# Side-chain swaps in a minibinder against a Bacteroidota Mur ligase domain

A phenylalanine in a loop near the end of the target sequence was the site's most distinctive residue, touched by both helices of the 69-residue starting minibinder. The target was a Mur ligase domain-containing protein from Bacteroidota, and the sequence used may represent a single domain.

Target sequence: MELGKINRVFFVGIGGIGMSALARYFAKRGQVVCGYDKTRTKLTEALEQEGILITYLDESSALPCAFLDHHEDTLIVYTPAIPKDSKILNHFRDKGFSLKKTFRSFRHH

Starting binder: SEEREKEIEEYMRENIEFFIRLLKENSGNGDVSREDLEEFLKNMDKGMKIYLEEEEEEEEEEEEEEENQ

Predicted starting complex, target first:
Amino acid sequence: MELGKINRVFFVGIGGIGMSALARYFAKRGQVVCGYDKTRTKLTEALEQEGILITYLDESSALPCAFLDHHEDTLIVYTPAIPKDSKILNHFRDKGFSLKKTFRSFRHH
Amino acid sequence: SEEREKEIEEYMRENIEFFIRLLKENSGNGDVSREDLEEFLKNMDKGMKIYLEEEEEEEEEEEEEEENQ
Repeated sequence: MELGKINRVFFVGIGGIGMSALARYFAKRGQVVCGYDKTRTKLTEALEQEGILITYLDESSALPCAFLDHHEDTLIVYTPAIPKDSKILNHFRDKGFSLKKTFRSFRHH
Repeated sequence: SEEREKEIEEYMRENIEFFIRLLKENSGNGDVSREDLEEFLKNMDKGMKIYLEEEEEEEEEEEEEEENQ
């Protein structure tokens, strides 16, 4: 994967601390950044206030138009917590997008 | 507690490693700059602060709900 080719990044599980940190990093650099999370939180709302588009519905119909094609210059980052039957995750996998799995979400204790 | 602090440090370390690897893969022959790492760490701190504040607010809301029965 070449740096000069990545123009879009989608985060599946964007509300995680590590995921949000990556999302903010790429957004500041001018990439198109969007994401999905099952739960609206103060953190996901903060990301939205910064201009990051987030869907809370696990359906491919909820994906922004920018992420329906252009798979060659799009990076998908997801957490291991995402169910294997996630419709959004499987859509990206089935369409041949480049997927990068993170280590894990921070556990609530 | 020491266990929670240790867990947070391990989580931070794992995310730093992932960030560095992701940037190296995306920059080709580029190095991860100190500025890039500092920005990522600031973003981590922002998220962690919000997470911890939300935890405290949830505890307060539970106490209020018990009182409002």

Nothing was measured in the laboratory: all structures and effects on binding were model predictions. Each round tested one or two swaps against the baseline, the best design up to that point.

## 1. E7N and S27E

The swaps E7N and S27E scored level with the starting design and were not kept. In binder helix 1, Glu7 had rested against target Phe106, whereas Asn7 only grazed Phe106 and Arg104. In the binder's loop, Glu27 reached target Leu3, where serine had made no stable contact. The loss and gain may have offset each other.

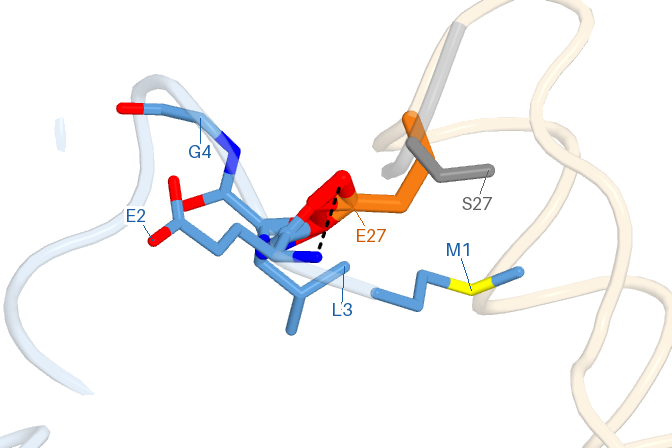
S27E, with the old side chain in gray, the new one in orange, and target Met1, Glu2, Leu3 and Gly4 in blue. Only one of the repeated predictions is pictured each time, with dashes for its possible hydrogen bonds; the discussion ignores those that don't recur across predictions.

## 2. Y51H

Y51H left predicted binding about the same, and the baseline stayed. Histidine in helix 2 lay against target Ile17 and Phe106, as tyrosine had, suggesting that a smaller, more polar ring could cover this patch adequately.

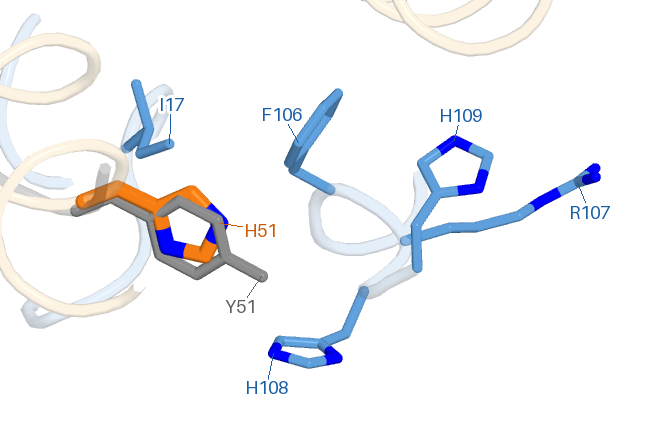
Y51H beside target Ile17, Phe106, Arg107, His108 and His109.

## 3. R4L and N43A

Together, R4L and N43A made no clear difference to expected affinity and were set aside. Binder position 4 only skimmed the target with either side chain. In helix 2, Ala43 still touched target Ala21 and Arg24 but lacked asparagine's hydrogen bond to the Ala21 backbone. Elsewhere, binder Glu7 gained a salt bridge to target Arg107, while binder Lys46 approached the like-charged target Arg24.

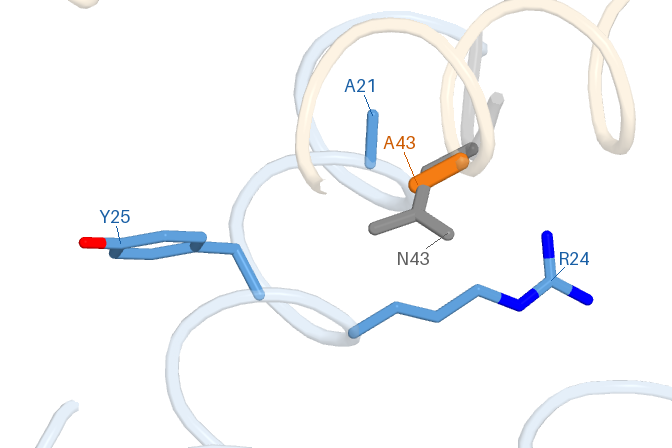
N43A with target Ala21, Arg24 and Tyr25.

## 4. F18W

F18W scored about even with the baseline and was not adopted. In helix 1, Phe18 had contacted target Leu22, Val77, Thr102 and Phe103. Tryptophan exchanged Val77 for Lys100 and hydrogen-bonded to the backbone of target Lys101. Binder Asp36 meanwhile lost its salt bridge to target Arg29, possibly cancelling any benefit.

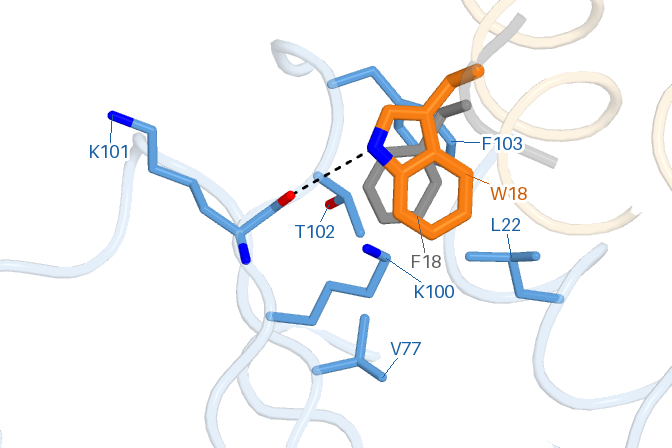
F18W among target Leu22, Val77 and Lys100 through Phe103.

## 5. E10P and L22F

The design with E10P and L22F was predicted to bind better and became the baseline. Both swaps lay in helix 1. Binder Leu22 had touched target Phe26 and Leu75; Phe22 kept Phe26 and met Leu3 in place of Leu75. Pro10 made no lasting contact, where glutamate had brushed target Arg104.

Other contacts along the helix rearranged. Binder Ile8 gained target Ile17, and binder Asn15 gained target Gly18 and Phe103. Binder Tyr11 lost target Ile17 and its hydrogen bond to the Gly18 backbone, and binder Phe18 lost target Leu22. An aromatic ring may suit the hydrophobic patch at target Phe26, and proline may have bent the helix, but neither swap was tested alone.

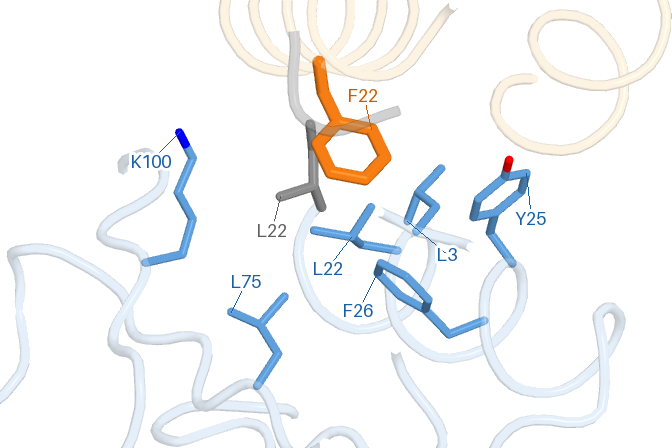
L22F near target Leu3, Leu22, Tyr25, Phe26, Leu75 and Lys100.

## 6. F19Q

F19Q scored far below the baseline and was rejected. In helix 1, Phe19 had sat against target Leu22 and Tyr25. Glutamine touched target Gly18 and Leu22 but not Tyr25, and the binder shifted on the target. Binder Tyr11 gained hydrogen bonds to the target backbone, but binder Asn15 lost its bond to target Arg104, and binder Ile8 left target Ile17. A flexible, polar amide was probably a poor substitute for a ring on this hydrophobic surface.

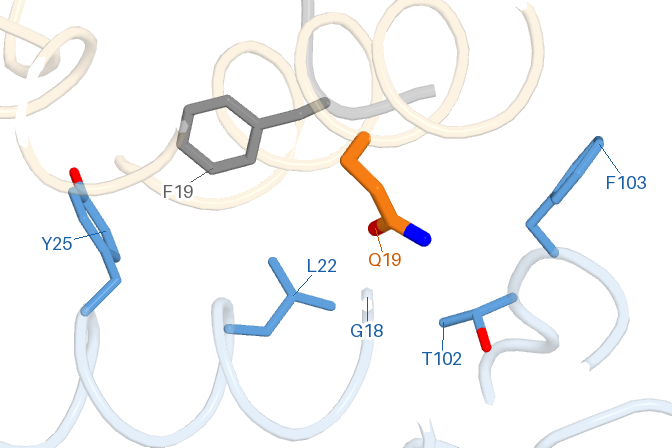
F19Q with target Gly18, Leu22, Tyr25, Thr102 and Phe103.

## 7. F18W

F18W, now made alongside Pro10 and Phe22, was expected to enhance affinity and was carried forward. Trp18 kept phenylalanine's contacts with target Lys100, Thr102 and Phe103 and added target Leu22, although binder Asn15 lost target Gly18. In round 4, phenylalanine had already reached Leu22, and the same swap was neutral. The larger ring may have helped here by restoring the contact lost in round 5.

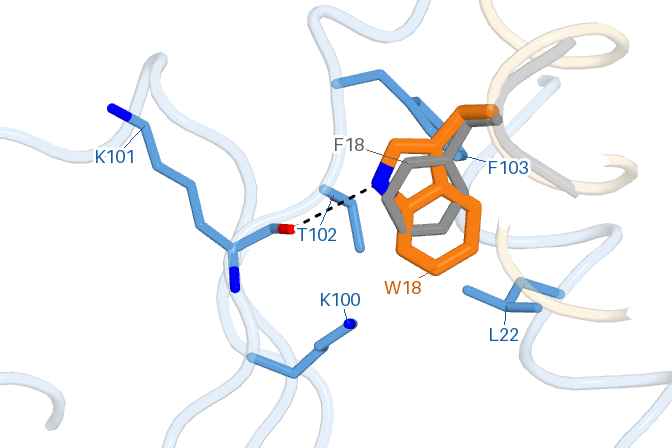
F18W beside target Leu22 and Lys100 through Phe103.

## 8. N26K and Y51H

Predicted binding held steady with N26K and Y51H, so neither was retained. At the end of helix 1, Lys26 traded asparagine's contact with target Leu3 for a hydrogen bond to target Tyr25, placing its positive charge near target Arg29. Binder His51, like tyrosine, touched target Phe106 and His108. A salt bridge formed between binder Asp36 and target Arg29, while one between binder Glu39 and target Lys28 broke.

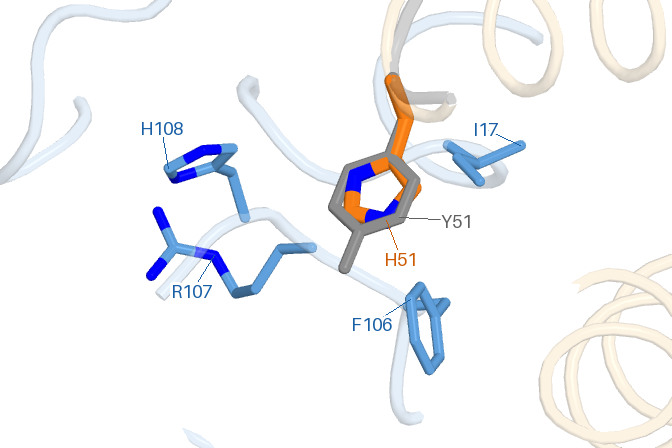
Y51H with target Ile17, Phe106, Arg107 and His108.

## 9. G47S

G47S scored on a par with the baseline, which remained in place. In helix 2, glycine had scarcely reached the target. Serine fitted against target Ile17 and Leu43 and hydrogen-bonded to Ser20 and Arg24. These additions brought no clear predicted gain, perhaps because burying a hydroxyl also costs it hydrogen bonds to water.

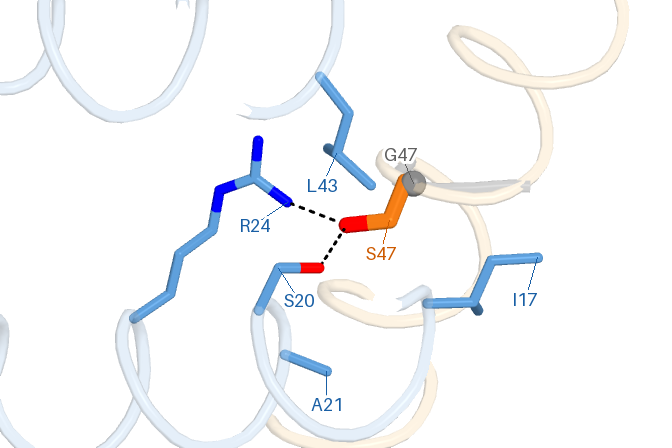
G47S among target Ile17, Ser20, Ala21, Arg24 and Leu43.

## 10. M44L

M44L had little effect on expected affinity and was not kept. Leucine in helix 2 preserved methionine's contacts with target Ile17 and Ala21, so either aliphatic side chain seemed adequate. Binder Glu14 gained a salt bridge to target Arg104, and binder Met48 lost touch with target Ile17.

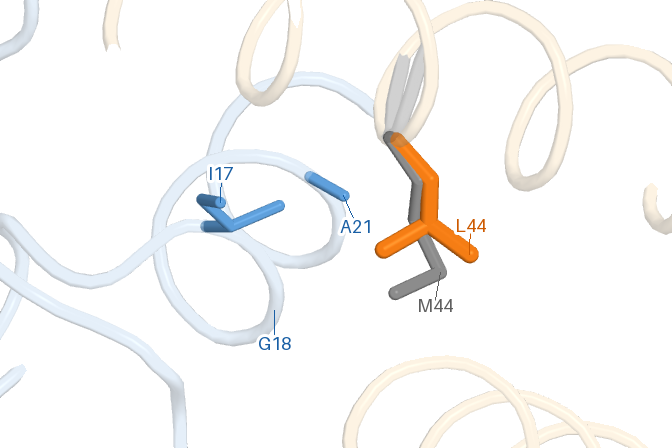
M44L facing target Ile17, Gly18 and Ala21.

## 11. K6R

K6R was predicted to bind worse and was discarded. Neither lysine nor arginine at this helix 1 position held a stable contact with the target, and the charge was unchanged. The contacts did not explain the result.

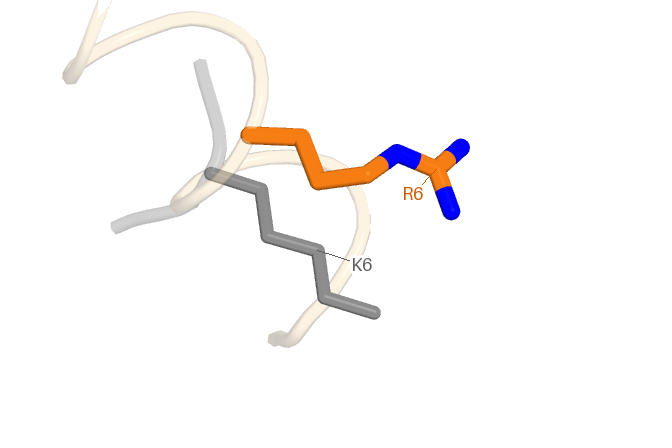
K6R, with no target residue close enough to be drawn.

## 12. I8L and Y51H

The combination of I8L and Y51H scored below the baseline and was dropped. In helix 1, Ile8 had spanned target Ile17 and Phe106, whereas leucine reached only Phe106. Binder His51 kept target Phe106 and His108 and added Ile17. Because earlier designs with Y51H had been neutral, the altered side-chain shape at position 8 was the likelier cause, though this round did not isolate it.

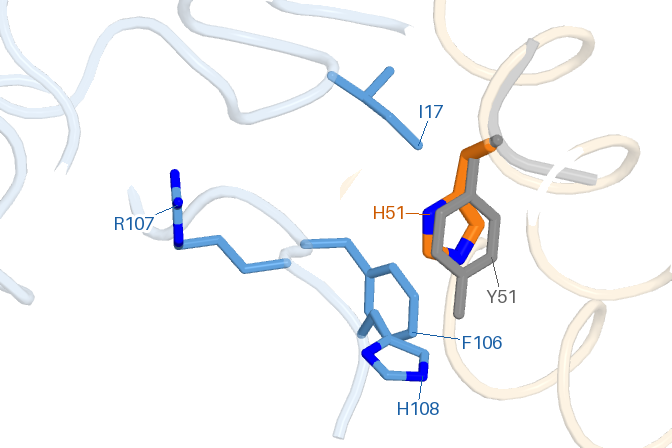
Y51H near target Ile17, Phe106, Arg107 and His108.

## 13. I8L and M44L

Pairing I8L with M44L was expected to reduce affinity, and the baseline stood. Binder Leu8 again missed target Ile17, while binder Leu44 retained Ile17 and Ala21. Binder Met48 also lost Ile17, and the hydrogen bond to the target Arg104 backbone passed from binder Asn15 to Tyr11. M44L alone had been neutral on this baseline, which pointed to I8L. Isoleucine, branched closer to the backbone, may fit better between target Ile17 and Phe106.

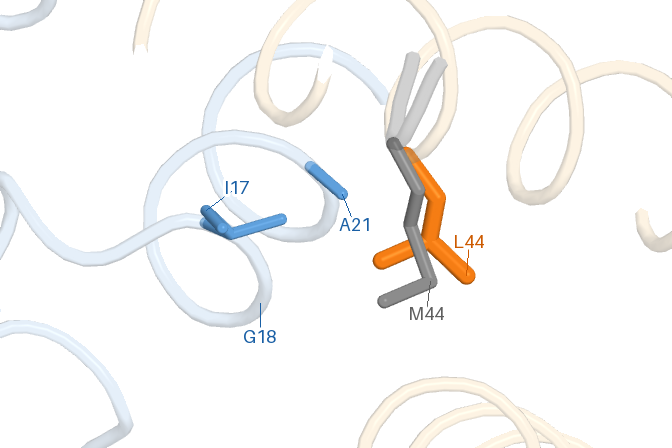
M44L beside target Ile17, Gly18 and Ala21.

## 14. E39D

E39D was predicted to bind about as well as the baseline and was not adopted. The shorter aspartate in helix 2 kept the salt bridge to target Lys28 but no longer lay against that residue, and binder Phe22 gained target Tyr25. Either acidic side chain appeared to serve.

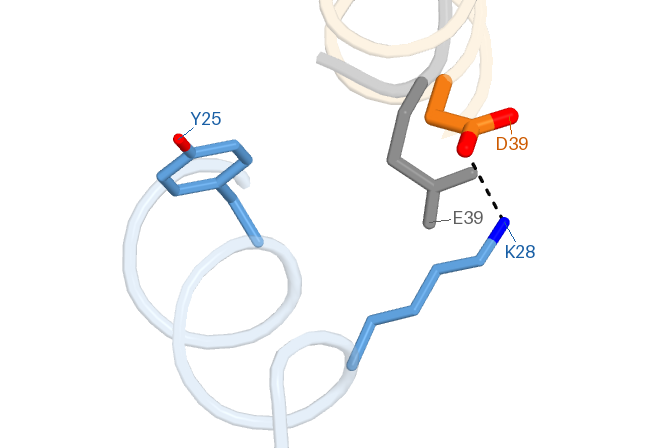
E39D with target Tyr25 and Lys28.

## 15. M44L and G47S

Combined, M44L and G47S scored much like the baseline and were not carried forward. Binder Leu44 covered target Ile17 and Ala21 as methionine had, and Ser47 again added the contacts and hydrogen bonds seen in round 9. Binder Glu14 and Tyr51 gained target Arg104 and Ile17, respectively. Even so, two individually neutral swaps stayed neutral together.

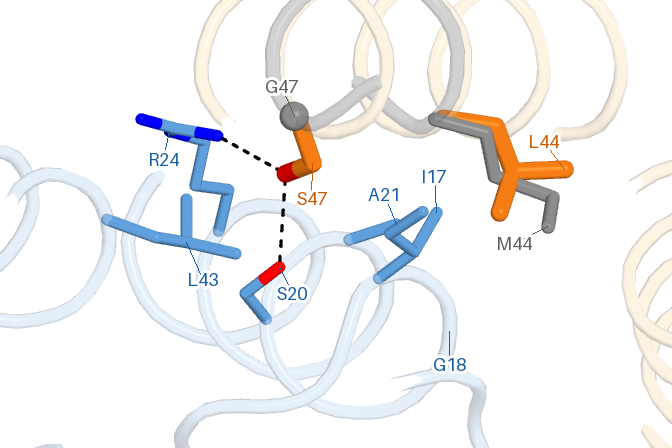
G47S and M44L among target Ile17, Gly18, Ser20, Ala21, Arg24 and Leu43.

## 16. N15V and N43A

With N15V and N43A, the design was predicted to bind worse and was rejected. In helix 1, Val15 kept target Phe103 and added Gly18, but lost asparagine's hydrogen bond to the Arg104 backbone. Binder Ala43 likewise stayed against target Ala21 and Arg24 without the bond to the Ala21 backbone. N43A had been tolerated in round 3, suggesting that Asn15 mattered more, although the baseline and partner swap differed.

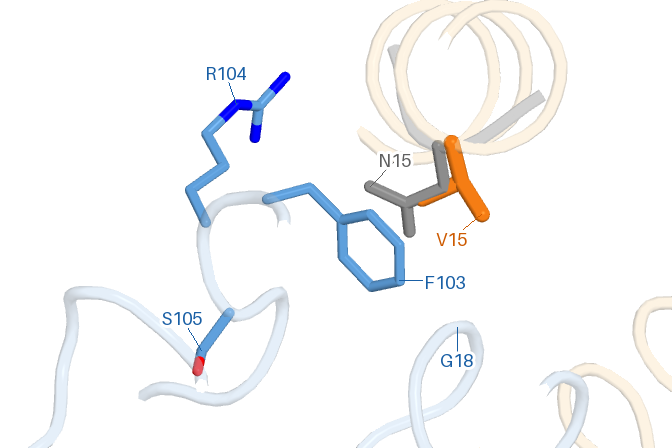
N15V near target Gly18, Phe103, Arg104 and Ser105.

## 17. F19Y and E57Q

F19Y and E57Q together were expected to reduce affinity, and both were discarded. Binder Tyr19 retained target Leu22 and Tyr25, while uncharged Gln57 in helix 2 gave up glutamate's salt bridge to target Lys42. Binder Asn43 also lost its hydrogen bond to target Ala21, and binder Met48 left target Ile17. The added hydroxyl in a hydrophobic setting, the missing charge, or both could have been responsible.

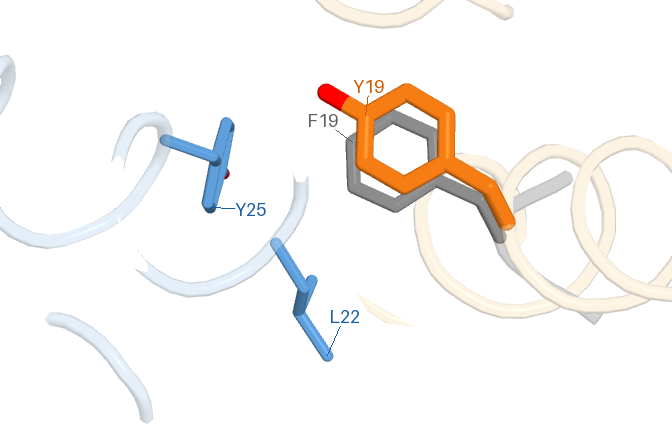
F19Y beside target Leu22 and Tyr25.

## 18. Y11D

Y11D scored below the baseline and was not kept. In helix 1, Tyr11 had lain against target Arg104 and Phe106, whereas aspartate made only glancing contact with Phe106. Binder Ile8 also lost target Ile17. The short, charged side chain probably could not replace the ring's surface, and it formed no salt bridge with Arg104 in return.

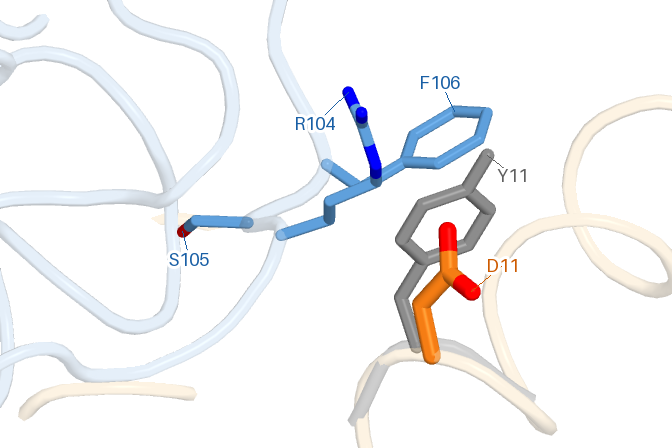
Y11D with target Arg104, Ser105 and Phe106.

## The final design and what the target favored

The best design came from round 7 and carried E10P, F18W and L22F. It was predicted to bind better than the start, with a confidently modelled interface.

Final binder: SEEREKEIEPYMRENIEWFIRFLKENSGNGDVSREDLEEFLKNMDKGMKIYLEEEEEEEEEEEEEEENQ

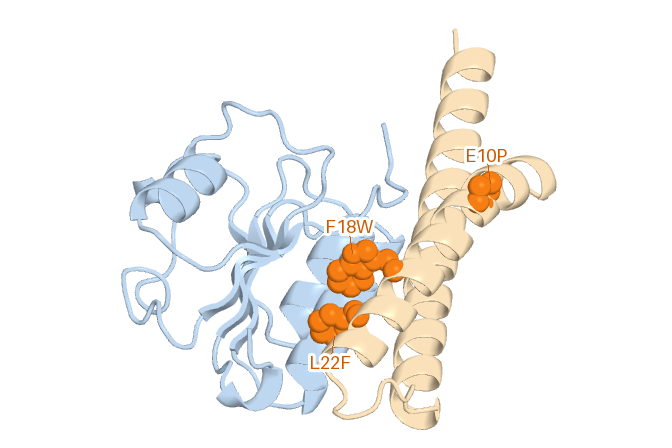
The final complex, with the target in pale blue, the binder in pale orange, and side chains that differ from the start as orange spheres.

The predictions favored a cluster of aromatic side chains on binder helix 1: Trp18 reaching target Leu22 and Phe103, Phe19 against target Leu22 and Tyr25, and Phe22 against target Leu3 and Phe26. Phe22 arrived together with Pro10, and tryptophan helped only once both were present. Along the target's C-terminal loop, the preferred binder residues appeared to be Ile8 spanning target Ile17 and Phe106, the ring of Tyr11, and Asn15 hydrogen-bonding to the target Arg104 backbone.

On binder helix 2, hydrophobic Phe40, Met44 and Met48 covered target Ile17, Ala21 and Leu22, while glutamates paired with target Lys28 and Lys42. This helix accepted Asp39, Leu44, Ser47 and His51 without predicted gain, even where they added hydrogen bonds.

The predictions argued most strongly against glutamine in place of binder Phe19, and also against aspartate at position 11, probably leucine at 8 and, for no evident reason, arginine at 6. Replacing both Asn15 and Asn43 with nonpolar residues was disfavored too, as was combining Tyr19 with loss of the negative charge at position 57.